# Exploring a minibinder's interface with a fungal caspase-like protein

The target is a peptidase C14 caspase domain-containing protein from Agaricomycetes incertae sedis, possibly represented here by a single domain.

Target sequence: MNIRGLEWGRGLEAFQHPQFMFSKCTGKKKALCIGINYTGQKNALHGCINDAKGVRKFLIDYYHYDPKRIVLLTDDARDPHDLPTKANILGAMRWLVRGARTHDALFLHYSGHGGQTRDRDGDEVDGYDEMIFPLDYNRAGTIIDDVIHDTVIKPLPPGCRLTAVFDVRSRLTMLINN

The site centers on a target strand running from C160 to R169, with adjoining loops and helical residues including W8, F15, D51 and F58. The binder has 78 residues, and its first strand pairs with this target strand through backbone hydrogen bonds.

Starting binder: MPDRSRIERVIYDRDTGEIRINVLPPAPNGDRGAVLVSPGLAVIISPDQIIVRRLDPDGRVVQEVVLPPNENHTVRFR

Predicted complex (target, then binder):
Amino acid sequence: MNIRGLEWGRGLEAFQHPQFMFSKCTGKKKALCIGINYTGQKNALHGCINDAKGVRKFLIDYYHYDPKRIVLLTDDARDPHDLPTKANILGAMRWLVRGARTHDALFLHYSGHGGQTRDRDGDEVDGYDEMIFPLDYNRAGTIIDDVIHDTVIKPLPPGCRLTAVFDVRSRLTMLINN
Amino acid sequence: MPDRSRIERVIYDRDTGEIRINVLPPAPNGDRGAVLVSPGLAVIISPDQIIVRRLDPDGRVVQEVVLPPNENHTVRFR
Repeated sequence: MNIRGLEWGRGLEAFQHPQFMFSKCTGKKKALCIGINYTGQKNALHGCINDAKGVRKFLIDYYHYDPKRIVLLTDDARDPHDLPTKANILGAMRWLVRGARTHDALFLHYSGHGGQTRDRDGDEVDGYDEMIFPLDYNRAGTIIDDVIHDTVIKPLPPGCRLTAVFDVRSRLTMLINN
Repeated sequence: MPDRSRIERVIYDRDTGEIRINVLPPAPNGDRGAVLVSPGLAVIISPDQIIVRRLDPDGRVVQEVVLPPNENHTVRFR
């Protein structure tokens, strides 16, 4: 705990090397943190909002992210623009990668439901469509991994780092045809 | 040095306890990255190894798995 920094820093310390080198981002740092409890819905979760806020705090305190360059979408938000609807999540993902340059460090964190598709025999398909379940998934649908890839990965320039974290609290099975 | 985009994806499934780590493309040249999955779980990706750590509320490492670098992994804590 000592000279290596705060408690989180201890867990992130690289194993002993003679010349420990912690790579520092030399470009801009941007993050999108999404936490959805689905309060008042059938499949409500617990702790997702707090986890997203915890990740935001970690990025600020330990990686010195500018709070103005972090978008936080949680379903306890008072501003409708900060609610984690499908439209808002996709818009924030586009914001995250907009103007991304070499040496930028981008961070995407999602805590909420995940999903899977099953074939007609009820077997889970390996490799599975990993999904984000927006707050309004019942009306607007989910965000599947192909859409995530096309939105935040494909547009990235060379030398841009993206870290994407999906903290899946529980999985929901989706019907193939709605 | 000119880089390709470095993409790290970590999926934590709390129902099964599985942690899936996708590193695309492989990490170049000794770059180190730390990925916070949740307040209690960190993934450290380096050229030499991938380390998955479960943390207590004080940030102390309570469990750790060391994995080969530059490949996908699925791991689970009990």

All structures and effects on binding are computed, and none has been tested experimentally. Each mutant changes the current lead, the best binder so far, and is compared with it.

## R32E

Binder loop residue R32 only grazes target M21, S23 and R161. With glutamate here, predicted affinity is much higher, and the mutant becomes the current lead.

E32 makes a backbone hydrogen bond to target R161, while binder E8 gains a salt bridge to that arginine and binder P2 settles against target G159. Replacing a positive charge with a negative one probably suits the neighborhood of R161.

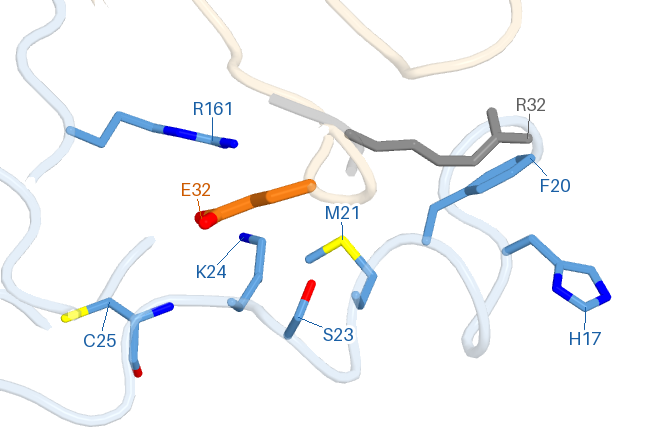
R32E near target M21, S23, K24 and R161, with the old side chain gray, the new one orange and target residues blue. Only one of the repeated predictions is pictured each time, with dashes for its possible hydrogen bonds; only those that persist from model to model count as bonds in the text.

## P47E/R53T

Binder loop residue P47 has no lasting target contact, and R53, in the fifth strand, brushes target F15. The mutant scores far below the current lead and is dropped.

Neither new residue holds a target contact. The binder shifts, losing interactions that include the salt bridge from its R20 to target D129. The two changes cannot be separated here.

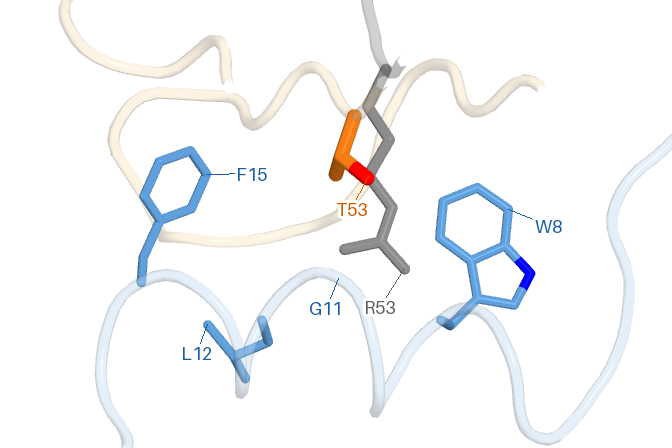
R53T with target W8, G11, L12 and F15.

## P2R

In the binder's N-terminal loop, P2 rests against target G159. Arginine is predicted to diminish binding, so proline stays.

R2 finds no steady partner on the target. The compact, rigid proline may fit this loop contact better than a long, flexible side chain.

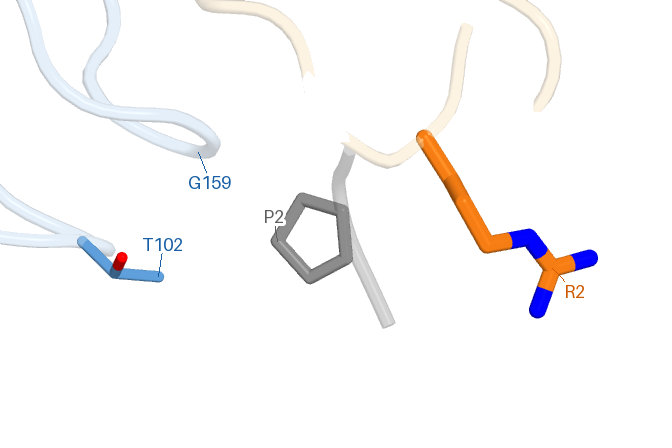
P2R near target T102 and G159.

## V37T/D58K

V37, in the binder's third strand, lies against target W8 and F58, while loop residue D58 skims target R4. The pair comes out ahead in the prediction, and both changes are carried forward.

T37 contacts target F15 and F58, whereas K58 only brushes target R10 and G11. Binder D15 gains contacts with target R169 and S170, although some salt bridges elsewhere disappear. Threonine keeps valine's branched shape while adding a hydroxyl and may seat the strand differently, but this mutant alone cannot assign credit.

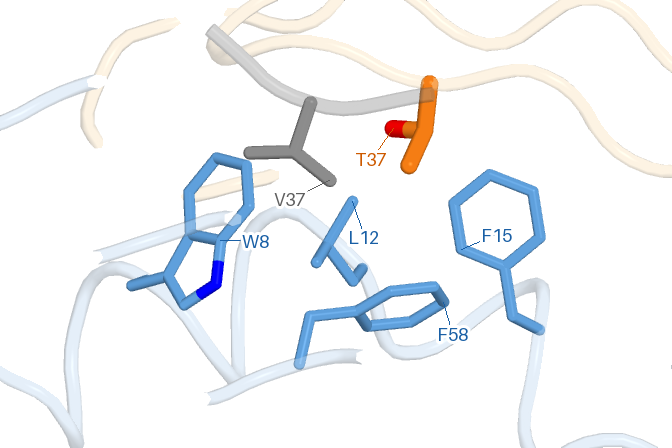
V37T among target W8, L12, F15 and F58.

## R6L/V10I

Both positions belong to the binder's first strand. R6 pairs with the backbone of target C160 and L162 and lies against the like-charged R161; V10 pairs with target A164 and F166. Predicted affinity is much lower, and neither change is kept.

The backbone bonds survive and I10 reaches target V165, but the binder moves and its A42 leaves target F15. Removing an apparent charge repulsion and adding packing evidently need not improve the overall fit.

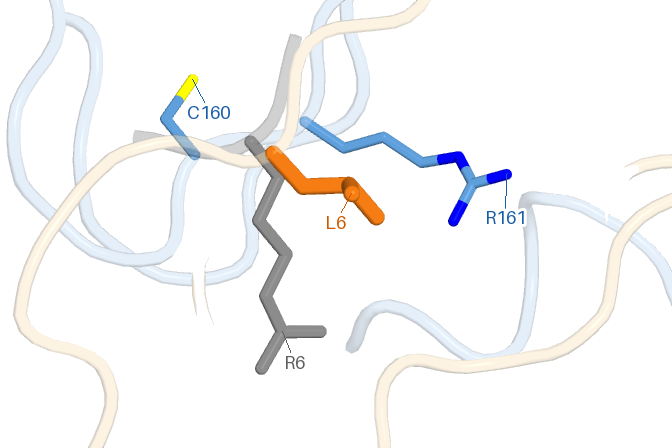
R6L beside target C160 and R161.

## E8V

Binder E8, in the first strand, forms a salt bridge with target R161, touches T163 and pairs with the backbone of L162 and A164. Valine scores below the current lead, so glutamate remains.

V8 keeps only the backbone bonds. The lost charge pairing is a likely cost, along with contacts lost by binder D15 and A42.

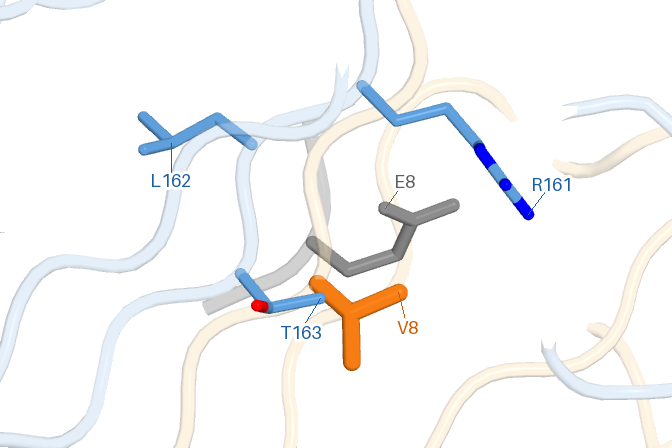
E8V with target R161, L162 and T163.

## E8V/V10I

This mutant combines the replacement of binder E8, the partner of target R161, with a larger side chain at V10, opposite target A164 and F166. It comes out far behind in the prediction and is set aside.

Strand pairing persists, but the salt bridge goes and binder T37 loses target F58. The drop exceeds that for E8V alone, suggesting that isoleucine adds its own penalty.

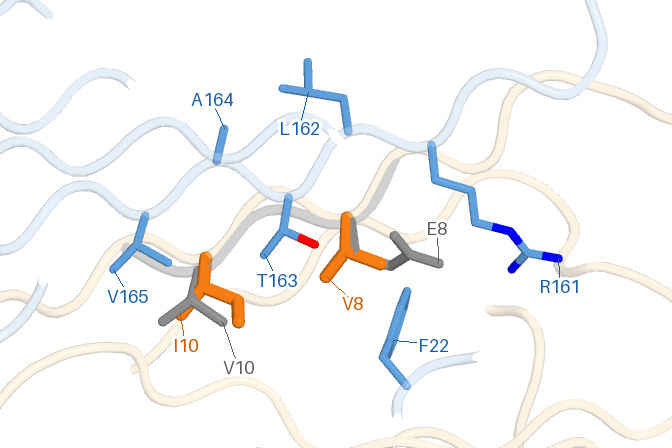
E8V/V10I alongside target F22 and R161 through V165.

## S5L/L36W

Binder loop residue S5 touches target L156, and third-strand L36 sits against target T163 and V165. These changes are predicted to diminish binding sharply and are discarded.

L5 has no stable contact, while W36 adds target A164. The binder shifts and loses backbone bonds to target G159 and C160. Extra bulk may pry open this end of the pairing, though either change could be responsible.

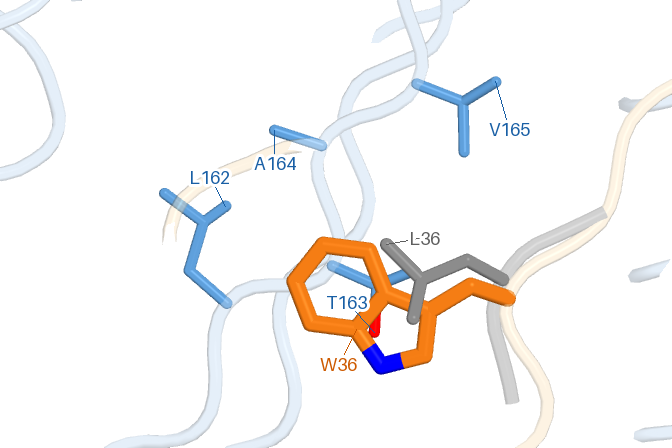
L36W beside target L162 through V165.

## A34V

A34, in the binder's third strand, makes only glancing contact with target R161 and T163. Predicted affinity is lower with valine, and alanine is retained.

V34 packs more fully against both residues, so the contacts do not explain the decline.

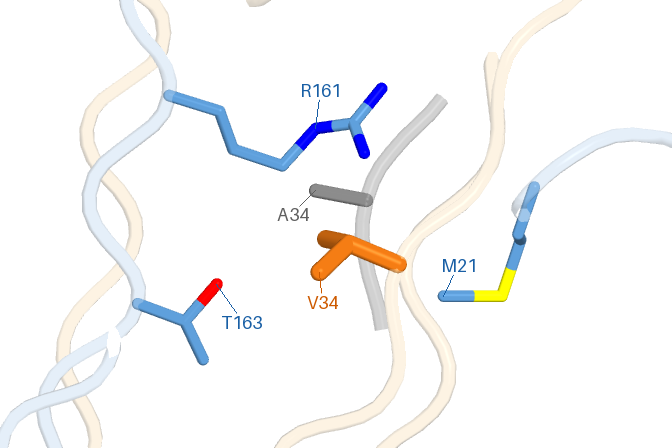
A34V near target M21, R161 and T163.

## V10Y/P39R

Binder V10 pairs with target A164 and F166, and loop residue P39 nestles against target W8 and D51. The mutant scores far below the current lead and goes no further.

Y10 keeps the pairing and touches target T163, but R39 loses proline's contacts. The binder repositions, breaking the salt bridge from its D13 to target R171. Both tyrosine's bulk and the missing proline ring are plausible causes.

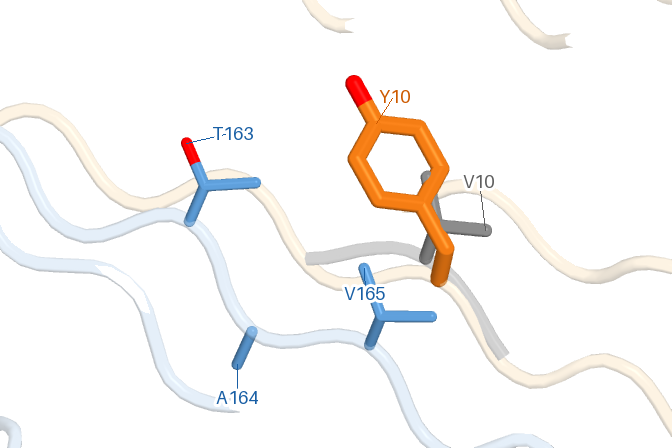
V10Y with target T163, A164 and V165.

## G33R/P39I

In the binder's loops, G33 makes a backbone hydrogen bond to target R161, and P39 meets target W8 and D51. Predicted affinity is far lower, leaving the current lead in place.

The mutant cannot be placed reliably on the target, so its contacts are unknown. Glycine and proline have unusual backbone preferences, and replacing them may distort these loops.

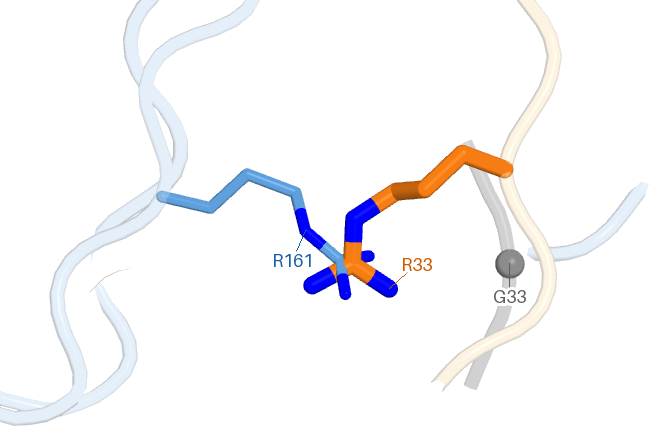
G33R near target R161, with the mutant superimposed on the current lead's pose.

## R53E

In the current lead, fifth-strand R53 lightly touches target A14. Reversing its charge puts the mutant far behind in the prediction, so arginine stays.

E53 has no persistent target contact, and the binder shifts, losing packing at target L156 and F15. Together with P47E/R53T, this suggests that arginine supports the binder's shape or orientation, since its direct contact explains little.

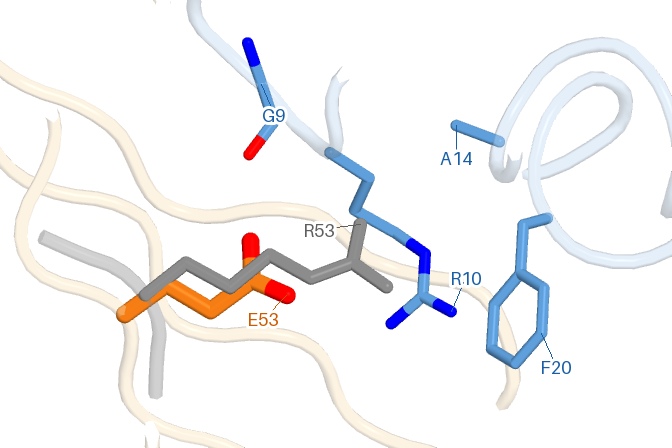
R53E with target G9, R10, A14 and F20.

## T37V

Binder T37, which contacts target F15 and F58, reverts to valine while K58 remains. The reversion scores below the current lead, and threonine is kept.

V37 instead touches target V165 and makes a backbone hydrogen bond to H109, while binder D15 loses its contacts with target R169 and S170. This isolates a predicted benefit of threonine, perhaps through how it positions the binder.

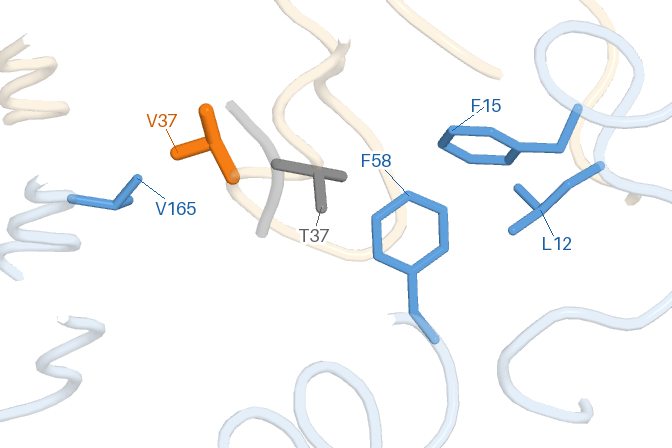
T37V among target L12, F15, F58 and V165.

## R14N/R53V

Binder loop residue R14 forms a salt bridge with target D167, pairs with the backbone of V168 and lies against R169. Binder R53 grazes target A14. The changes are predicted to diminish binding greatly and are rejected.

No dependable binding arrangement emerges. Asparagine cannot supply the salt bridge, but position 53 is also sensitive, so the cost of R14N alone is unknown.

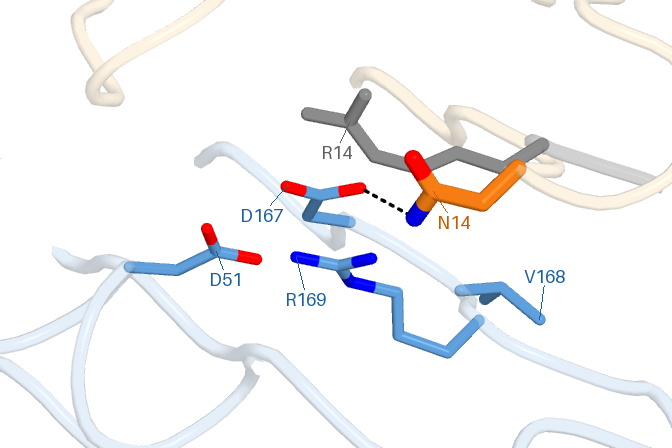
R14N near target D51, D167, V168 and R169.

## D31E/K58D

Of these binder loop residues, D31 has no regular target partner and K58 skims target R10 and G11. Predicted affinity is essentially unchanged, and the current lead stands.

The longer E31 forms a salt bridge with target K24, while D58 just reaches target E7. The changes may each matter little, or they may cancel.

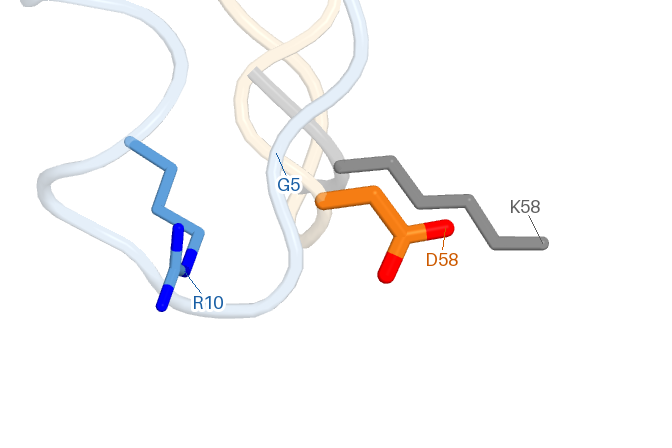
K58D near target G5 and R10.

## What this target wants from a binder

The best design overall is R32E/V37T/D58K. It has a confidently modeled interface and much higher predicted affinity than the start.

Final binder: MPDRSRIERVIYDRDTGEIRINVLPPAPNGDEGAVLTSPGLAVIISPDQIIVRRLDPKGRVVQEVVLPPNENHTVRFR

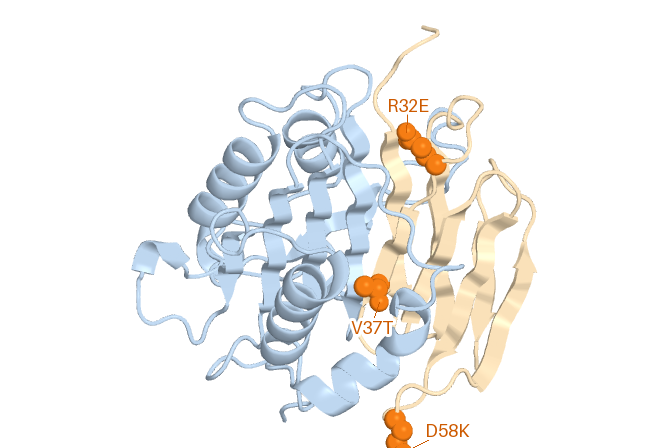
The final complex, with the target pale blue, the binder pale orange and the R32E/V37T/D58K side chains as orange spheres.

The predictions favor intact backbone pairing from binder R4 to R14 along target G159 to V168. Around it, they favor complementary charges: acidic binder residues at 8 and 32 both form salt bridges with target R161 in the final model. Binder D13 and R14 pair with target R171 and D167, respectively, though neither is changed alone.

Near the target's aromatic residues, threonine is preferred to valine at binder position 37. The predictions also favor keeping the binder's proline at 2, small alanine at 34 and arginine at 53. Support for retaining V10, G33, L36 and P39 is less direct because it comes from combined changes.

Changes to avoid, by these predictions, are those that add bulk against the target strand, remove an acidic partner of target R161, or replace glycine and proline in the contacting loops.